Scientist: The target is an exo-alpha-sialidase from Calorimonas adulescens, or possibly one domain of it: MEERPGQLWSDVKGNINQVYSRVLTGIGFANDKIGFLCFRYESADFTPAICRTQDGWITWKKVSITLPSKFDGYGITPLSPAFDGLHDTLPLLLYREDGTNFIIYLTSNDYGKTWTYDETSQSS

The starting design is a 69-residue minibinder: LELMYKQIKKQFKDLIANATDPQDKFDLQVARQNLARARRAYKNDPKISARVYRDILNFFQDIVDEFAQ

In silico complex, binder last:
């Protein structure tokens, strides 16, 4: 038996803990079939992983997000999405080297298949 | 499943107490917080089945096992 050396994968498989066990940053539950595991990476070569299941925790797919360019240059730590039936939210911790950090919220209306930034949905 | 949760929670507590790498200690604390979130979600949300919760608990057990290596 062998491990697959030298890879880091953006896809999530049944052996998720080997890649993500040390940097799990969020978990979310929409229902019995749809859920989330969220990870950060220490290396700048990796994007954060927002992993979604829709078959009850059996298989996983990485979800992409796109933020307005004003957030360019920030590291992103995805946190735990919340599903309340009216406003599904995904908090993101944005940070950079000067110690600046803050949380923004993405929203979804398709059970987390897509997440969008809406300036009016932010607290303030 | 409550016994399984409590056993995993204890293992996280022990690993956190014995961790020497500050990054490991932080990562373990985050994982324990997410374990508690998962239990709270299961207790409060009837849409989450016992099978899904058990699979989640097994995932957290795997995290514990990785850090214990």
């Amino acid at each position: 038996m062998e491990e697959r050396p030298g890879q880091l994968w953006s896809d999530v498989k049944g052996n998720i803990n080997q890649v993500y066990s040390r940097v799990l940053t969020g978990i979310g539950f929409a229902n019995d079939k749809i859920g989330f595991l969220c990870f950060r990476y220490e290396s700048a070569d990796f994007t954060p992983a927002i992993c979604r299941t829709q078959d009850g925790w059996i298989t996983w797919k990485k979800v992409s997000i796109t933020l307005p360019s004003k957030f360019d240059g920030y590291g992103i730590t995805p946190l735990s999405p919340a599903f309340d039936g009216l406003h599904d939210t995904l908090p993101l911790l944005l940070y950079r080297e000067d110690g600046t950090n803050f949380i923004i919220y993405l929203t979804s209306n398709d059970y987390g298949k897509t997440w969008t930034y809406d300036e009016t949905s932010q607290s303030s | 499943l409550e016994l399984m949760y409590k056993q995993i929670k204890k293992q996280f507590k022990d690993l956190i107490a014995n961790a020497t790498d500050p990054q490991d200690k932080f990562d373990l604390q985050v994982a324990r917080q997410n374990l508690a979130r998962a239990r709270r979600a299961y207790k409060n949300d009837p849409k989450i089945s016992a099978r899904v919760y058990r699979d989640i608990l097994n995932f957290f057990q795997d995290i514990v096992d990785e850090f214990a290596q």

Where does it sit?

Colleague: Every structure and outcome here comes from computation, with nothing measured. The binder's second helix crosses the target's Leu24, Gly26 and Ile27. The following loop meets target Phe29 and Asp32, and the third helix covers target Leu24, Leu37 and Trp57. Each trial modifies the incumbent, the best design so far.

Scientist: Does tryptophan in place of the binder's Val52 impair binding?

Colleague: Yes, predicted binding is impaired, so the starting design stays. Val52, in the third helix, rests against target Asp32, whereas the variant has no reliable docked position. The large indole may simply not fit.

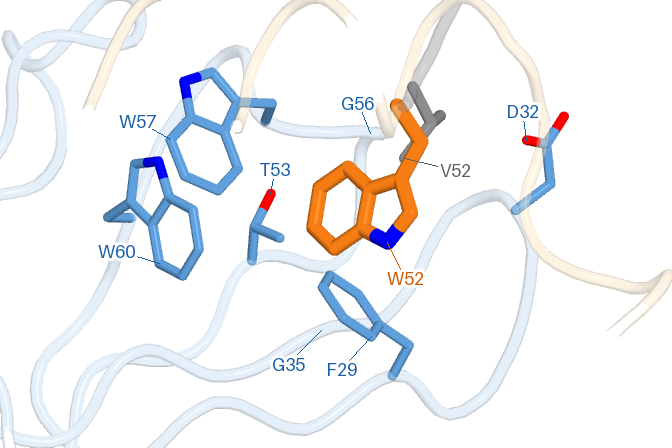
Tryptophan in place of Val52 near target Phe29, Asp32 and Trp57, with the old side chain gray, the new one orange and target residues blue. These views use one predicted model apiece and draw its polar contacts as dashes; a bond that most other predictions lack is treated as absent in the text.

Scientist: Do lysine in place of Ile56 and aspartate in place of Glu66 cost us anything?

Colleague: Yes, the prediction is weaker binding, with no trustworthy arrangement of the complex. In the third helix, Ile56 lies against target Phe29 and Trp57, while Glu66 grazes target Ser21 and Arg22. Burying a charge between aromatic rings could be costly, but neither mutation is tested alone.

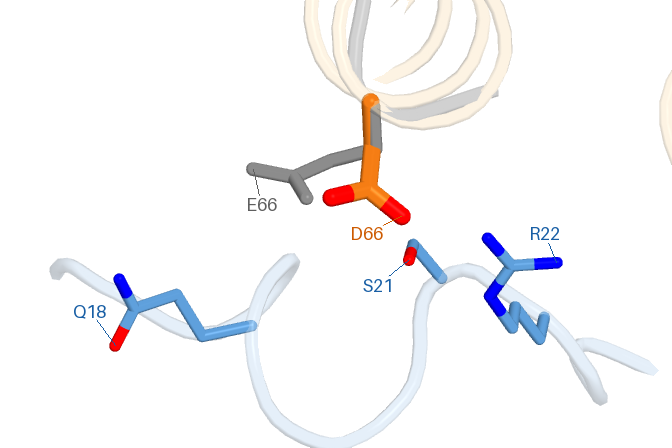
Aspartate in place of Glu66, overlaid on the earlier design's pose near target Gln18, Ser21 and Arg22.

Scientist: Up, down or flat for asparagine in place of Asp62?

Colleague: Flat in the prediction, so it is not kept. Asp62, on the third helix, has no consistent partner, and asparagine only brushes target Asn17. The charge seems to matter little here.

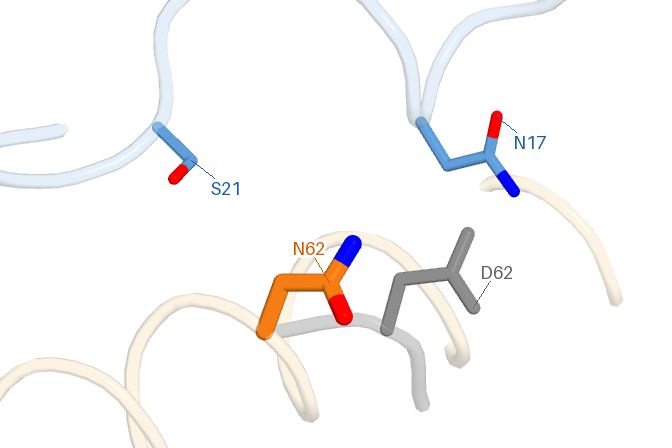
Asparagine in place of Asp62, near target Asn17 and Ser21.

Scientist: Does leucine in place of Asn34 strengthen or weaken the complex?

Colleague: It strengthens the modelled complex greatly and becomes the incumbent. Asn34, in the second helix, lies over target Leu24, Gly26 and Ile27. Leucine keeps these and adds Thr25, plausibly covering this largely nonpolar patch better than a short amide. The binder's Phe59 and Ile63 also settle against target Leu24, although its Arg37 loses a hydrogen bond to target Ser80.

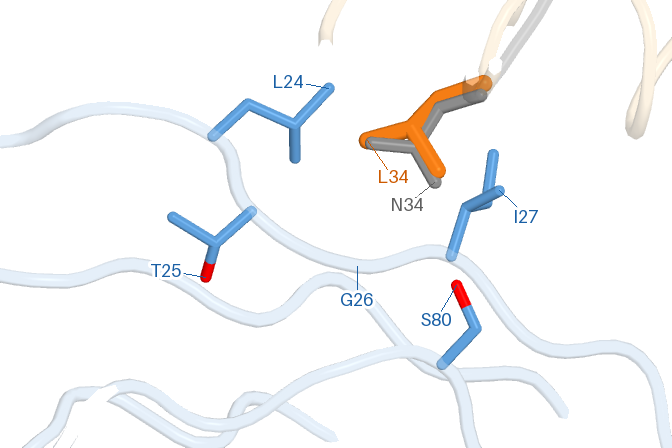
Leucine in place of Asn34, beside target Leu24 through Ile27 and Ser80.

Scientist: How does leucine in place of Phe60 stack up against that incumbent?

Colleague: Behind it in predicted binding, and it is dropped. Phe60 extends from the third helix onto target Leu24, which leucine scarcely reaches. Small gains elsewhere apparently cannot make up for the ring.

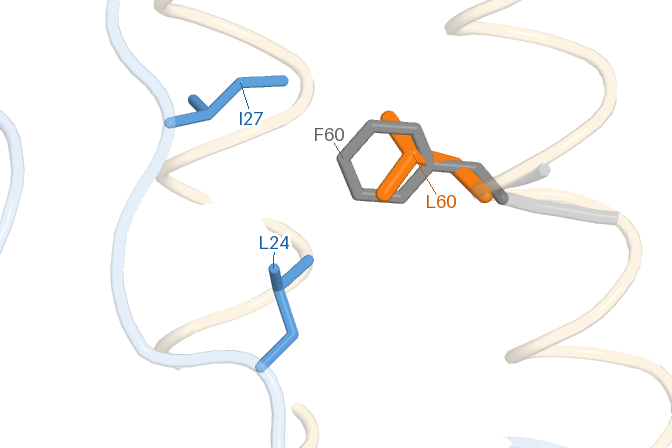
Leucine in place of Phe60, near target Leu24 and Ile27.

Scientist: Does lysine in place of Asp55 impair binding?

Colleague: No, it improves predicted binding and is carried forward. Asp55, on the third helix, hardly meets target Trp57, while lysine lies against it. A long aliphatic chain with a positive tip suits an indole, which may explain the gain. The binder's Val52 also picks up target Gly56, and its Phe60 reaches target Ile27.

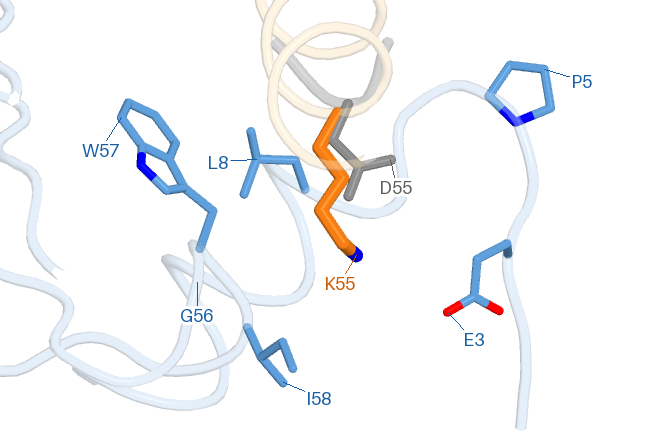
Lysine in place of Asp55, with target Leu8, Gly56, Trp57 and Ile58 among its neighbours.

Scientist: Does leucine in place of Lys6 cost anything?

Colleague: No, computed binding holds, but the incumbent stays. This position is in the first helix, and neither side chain makes lasting contact with the target.

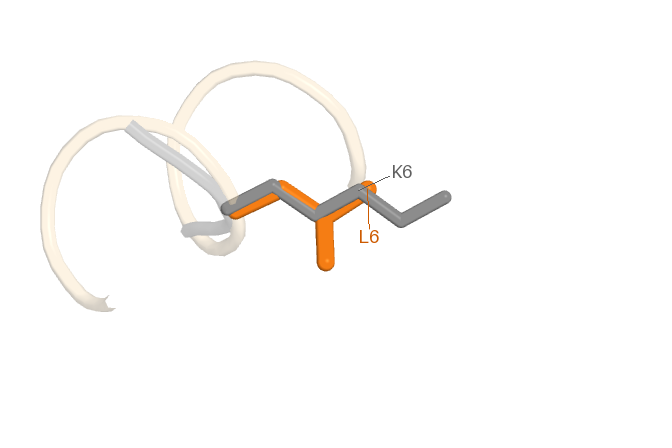
Leucine in place of Lys6, with no target residue close enough to draw.

Scientist: Up, down or flat for glutamate in place of Asp27 together with aspartate in place of Ala38?

Colleague: Sharply down in the prediction, with no credible docking. Both sit in the second helix. In the incumbent, Asp27 touches target Val23 and forms a salt bridge with target Arg40, while Ala38 skims target Ile27 and Phe29. A carboxylate beside those nonpolar residues is a plausible culprit, though the longer glutamate could contribute.

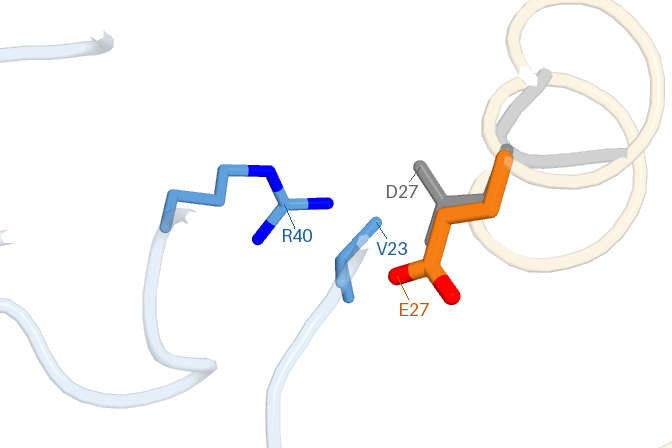
Glutamate in place of Asp27, overlaid on the earlier design's pose near target Val23 and Arg40.

Scientist: Does asparagine in place of Asp27 strengthen or weaken the complex?

Colleague: Neither, as modelled, so aspartate stays. The salt bridge to target Arg40 becomes a hydrogen bond, which suggests a neutral partner of similar size is enough.

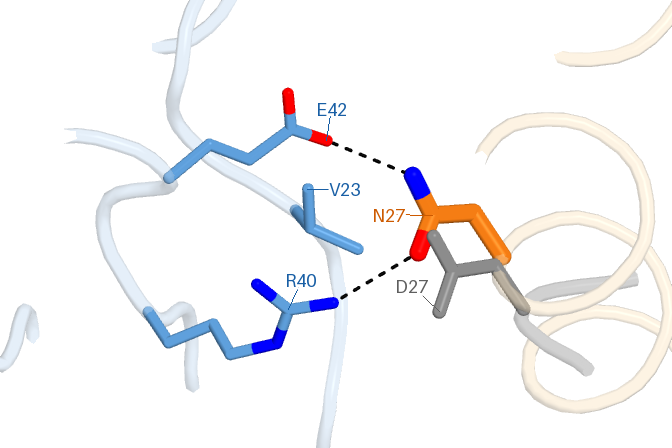
Asparagine in place of Asp27, near target Val23, Arg40 and Glu42.

Scientist: How does histidine in place of Phe59 compare with the incumbent?

Colleague: It falls behind in predicted binding. Phe59, in the third helix, nestles among target Leu8, Trp9, Leu24, Leu37 and Phe39. Histidine retains only Trp9, so the smaller, more polar ring seems to leave that hydrophobic cluster poorly covered.

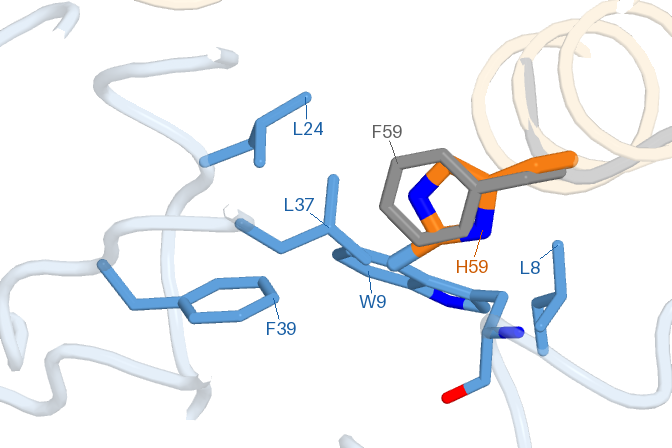
Histidine in place of Phe59, among target Leu8, Trp9, Leu24, Leu37 and Phe39.

Scientist: Does tyrosine in place of Asp62 impair binding?

Colleague: No, predicted binding is intact, though not enough changes to keep it. In this incumbent Asp62 touches target Trp9, and tyrosine adds target Pro5 and Gly6. Extra contact here evidently buys little.

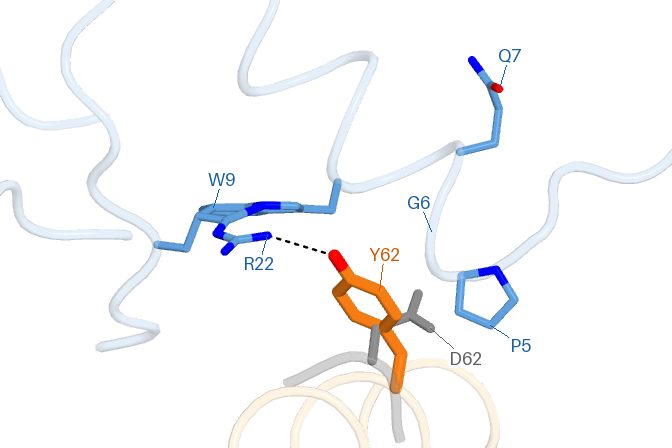
Tyrosine in place of Asp62, near target Pro5, Gly6 and Trp9.

Scientist: Does methionine in place of Lys47 cost us anything?

Colleague: No cost is predicted, and no gain, so lysine remains. From the binder's loop, Lys47 leans on target Phe29 and hydrogen-bonds to the backbone of target Phe29, Phe83 and Asp32. Methionine merely grazes target Asn31 and Asp32, so those bonds appear dispensable.

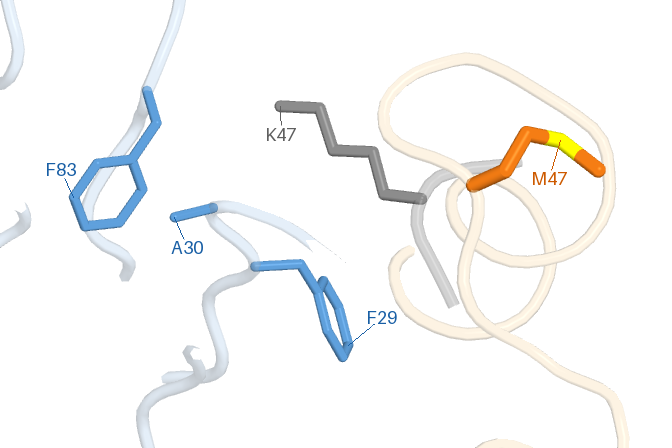
Methionine in place of Lys47, near target Phe29, Ala30 and Phe83.

Scientist: Up, down or flat for arginine in place of Phe59?

Colleague: Flat in the model, and phenylalanine stays. Arginine gives up most of the hydrophobic cluster, lying against target Ile16 and Leu37. Meanwhile the binder's Ile63 gains target Ser21, and its Glu66 and Phe67 gain target Arg22. That shift may compensate, which would explain why arginine is tolerated where histidine is not.

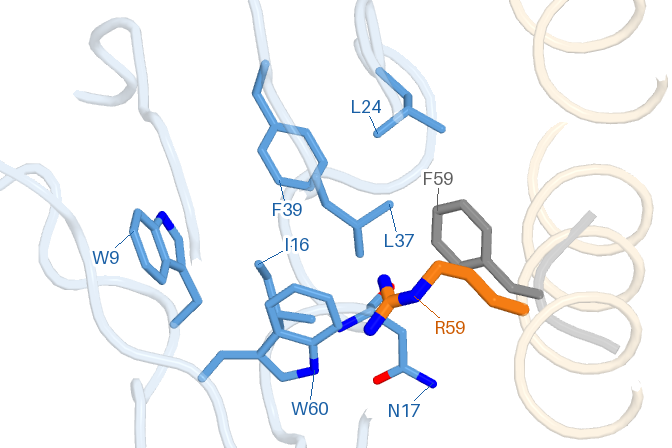
Arginine in place of Phe59, with target Trp9, Ile16, Leu24 and Leu37 nearby.

Scientist: Do aspartate in place of Arg51 and isoleucine in place of Phe60 strengthen or weaken the complex?

Colleague: They weaken the predicted complex severely and are discarded. At position 51, in the third helix, neither residue has a stable target partner. Isoleucine loses Phe60's hold on target Leu24 and Ile27, and the binder's Lys47 loses its grip on target Phe29 and Phe83. The missing ring fits the earlier leucine result, but the charge reversal may share the blame.

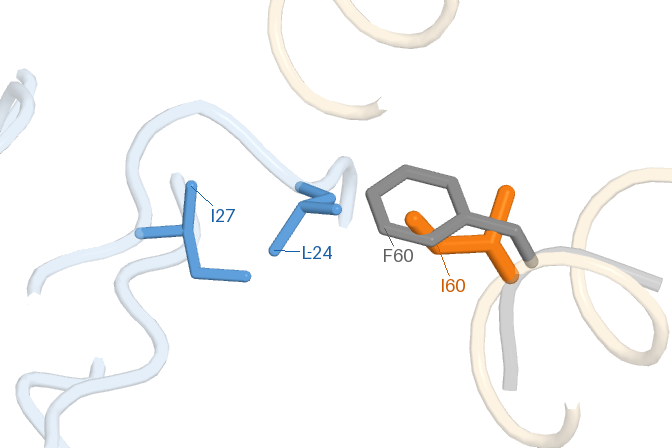
Isoleucine in place of Phe60, near target Leu24 and Ile27.

Scientist: How does leucine in place of Phe60 stack up now that Lys55 is present?

Colleague: Behind the incumbent again in the prediction. Leucine loses target Ile27 and only skims Leu24, and the binder's Asp27 ends up near target Glu42, a like charge. In both backgrounds, leucine seems too short for the gap.

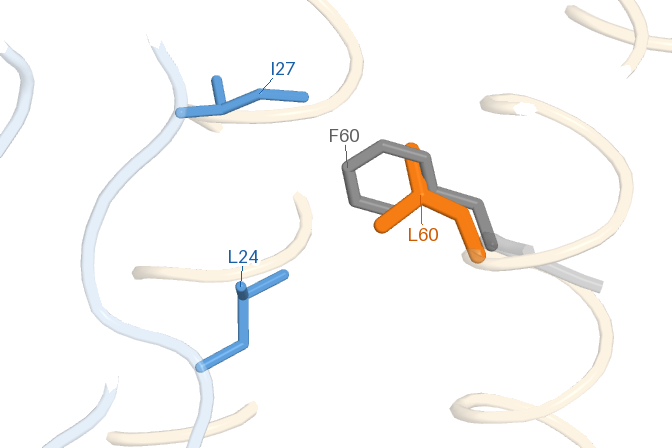
Leucine in place of Phe60 in the Lys55 background, near target Leu24 and Ile27.

Scientist: Do glutamate in place of Leu34 and alanine in place of Ile56 impair binding?

Colleague: No, they improve predicted binding, and both are kept. Glutamate preserves leucine's packing along target Leu24 through Ile27 and adds hydrogen bonds to target Ser80 and the Ile27 backbone. Its stem may cover the patch while its tip finds polar partners. Alanine still touches target Phe29 and Trp57. The binder's Arg37 regains target Ser80, and its Asp24 forms a salt bridge with target Arg22. Since the mutations arrive together, neither can take the credit alone.

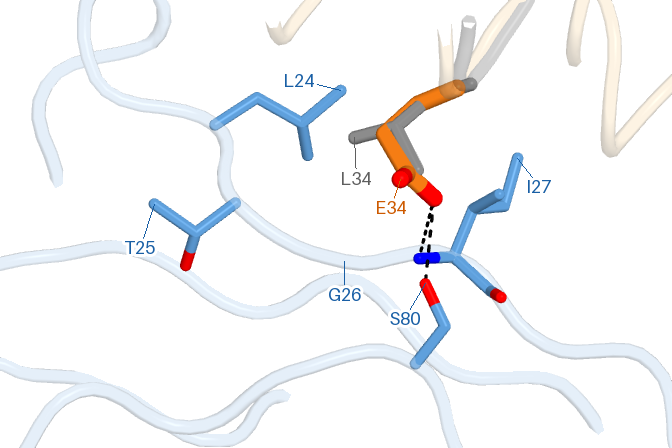
Glutamate in place of Leu34, beside target Leu24 through Ile27 and Ser80.

Scientist: Which design comes out best overall?

Colleague: That last one, with glutamate in place of Asn34, lysine in place of Asp55 and alanine in place of Ile56. It is predicted to bind far better than the start, with a confidently modelled interface. Its sequence is: LELMYKQIKKQFKDLIANATDPQDKFDLQVARQELARARRAYKNDPKISARVYRKALNFFQDIVDEFAQ

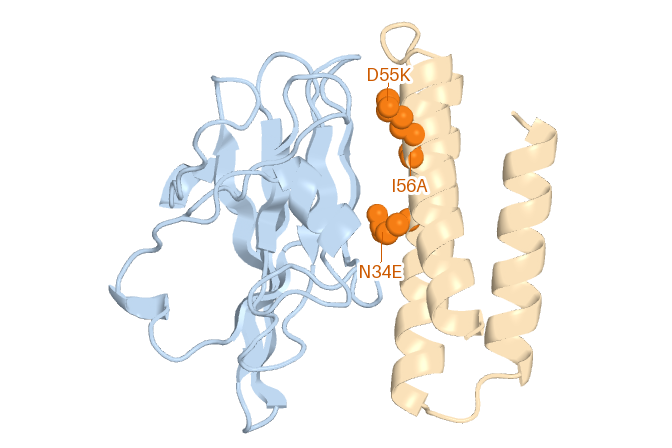
The final complex, with the target pale blue, the binder pale orange and side chains that differ from the start as orange spheres.

Scientist: So what does this target want from a binder?

Colleague: The predictions favor close coverage of the target's Leu24 through Ile27. Binder position 34 does well with leucine, or with glutamate when paired with Ala56. Position 60 prefers phenylalanine, which reaches target Leu24 and Ile27. Phenylalanine at 59 fills the neighbouring hydrophobic cluster, though arginine is tolerated, and lysine at 55 suits target Trp57. Around target Phe29, the best design keeps compact nonpolar residues at binder positions 38, 52 and 56. Position 27 takes aspartate or asparagine opposite target Arg40, while the mutations at 6, 47 and 62 make little difference.

The predictions argue against tryptophan at 52, histidine at 59 and smaller aliphatic residues at 60. Charges at 38 or 56 also look risky, although that evidence comes only from paired mutations.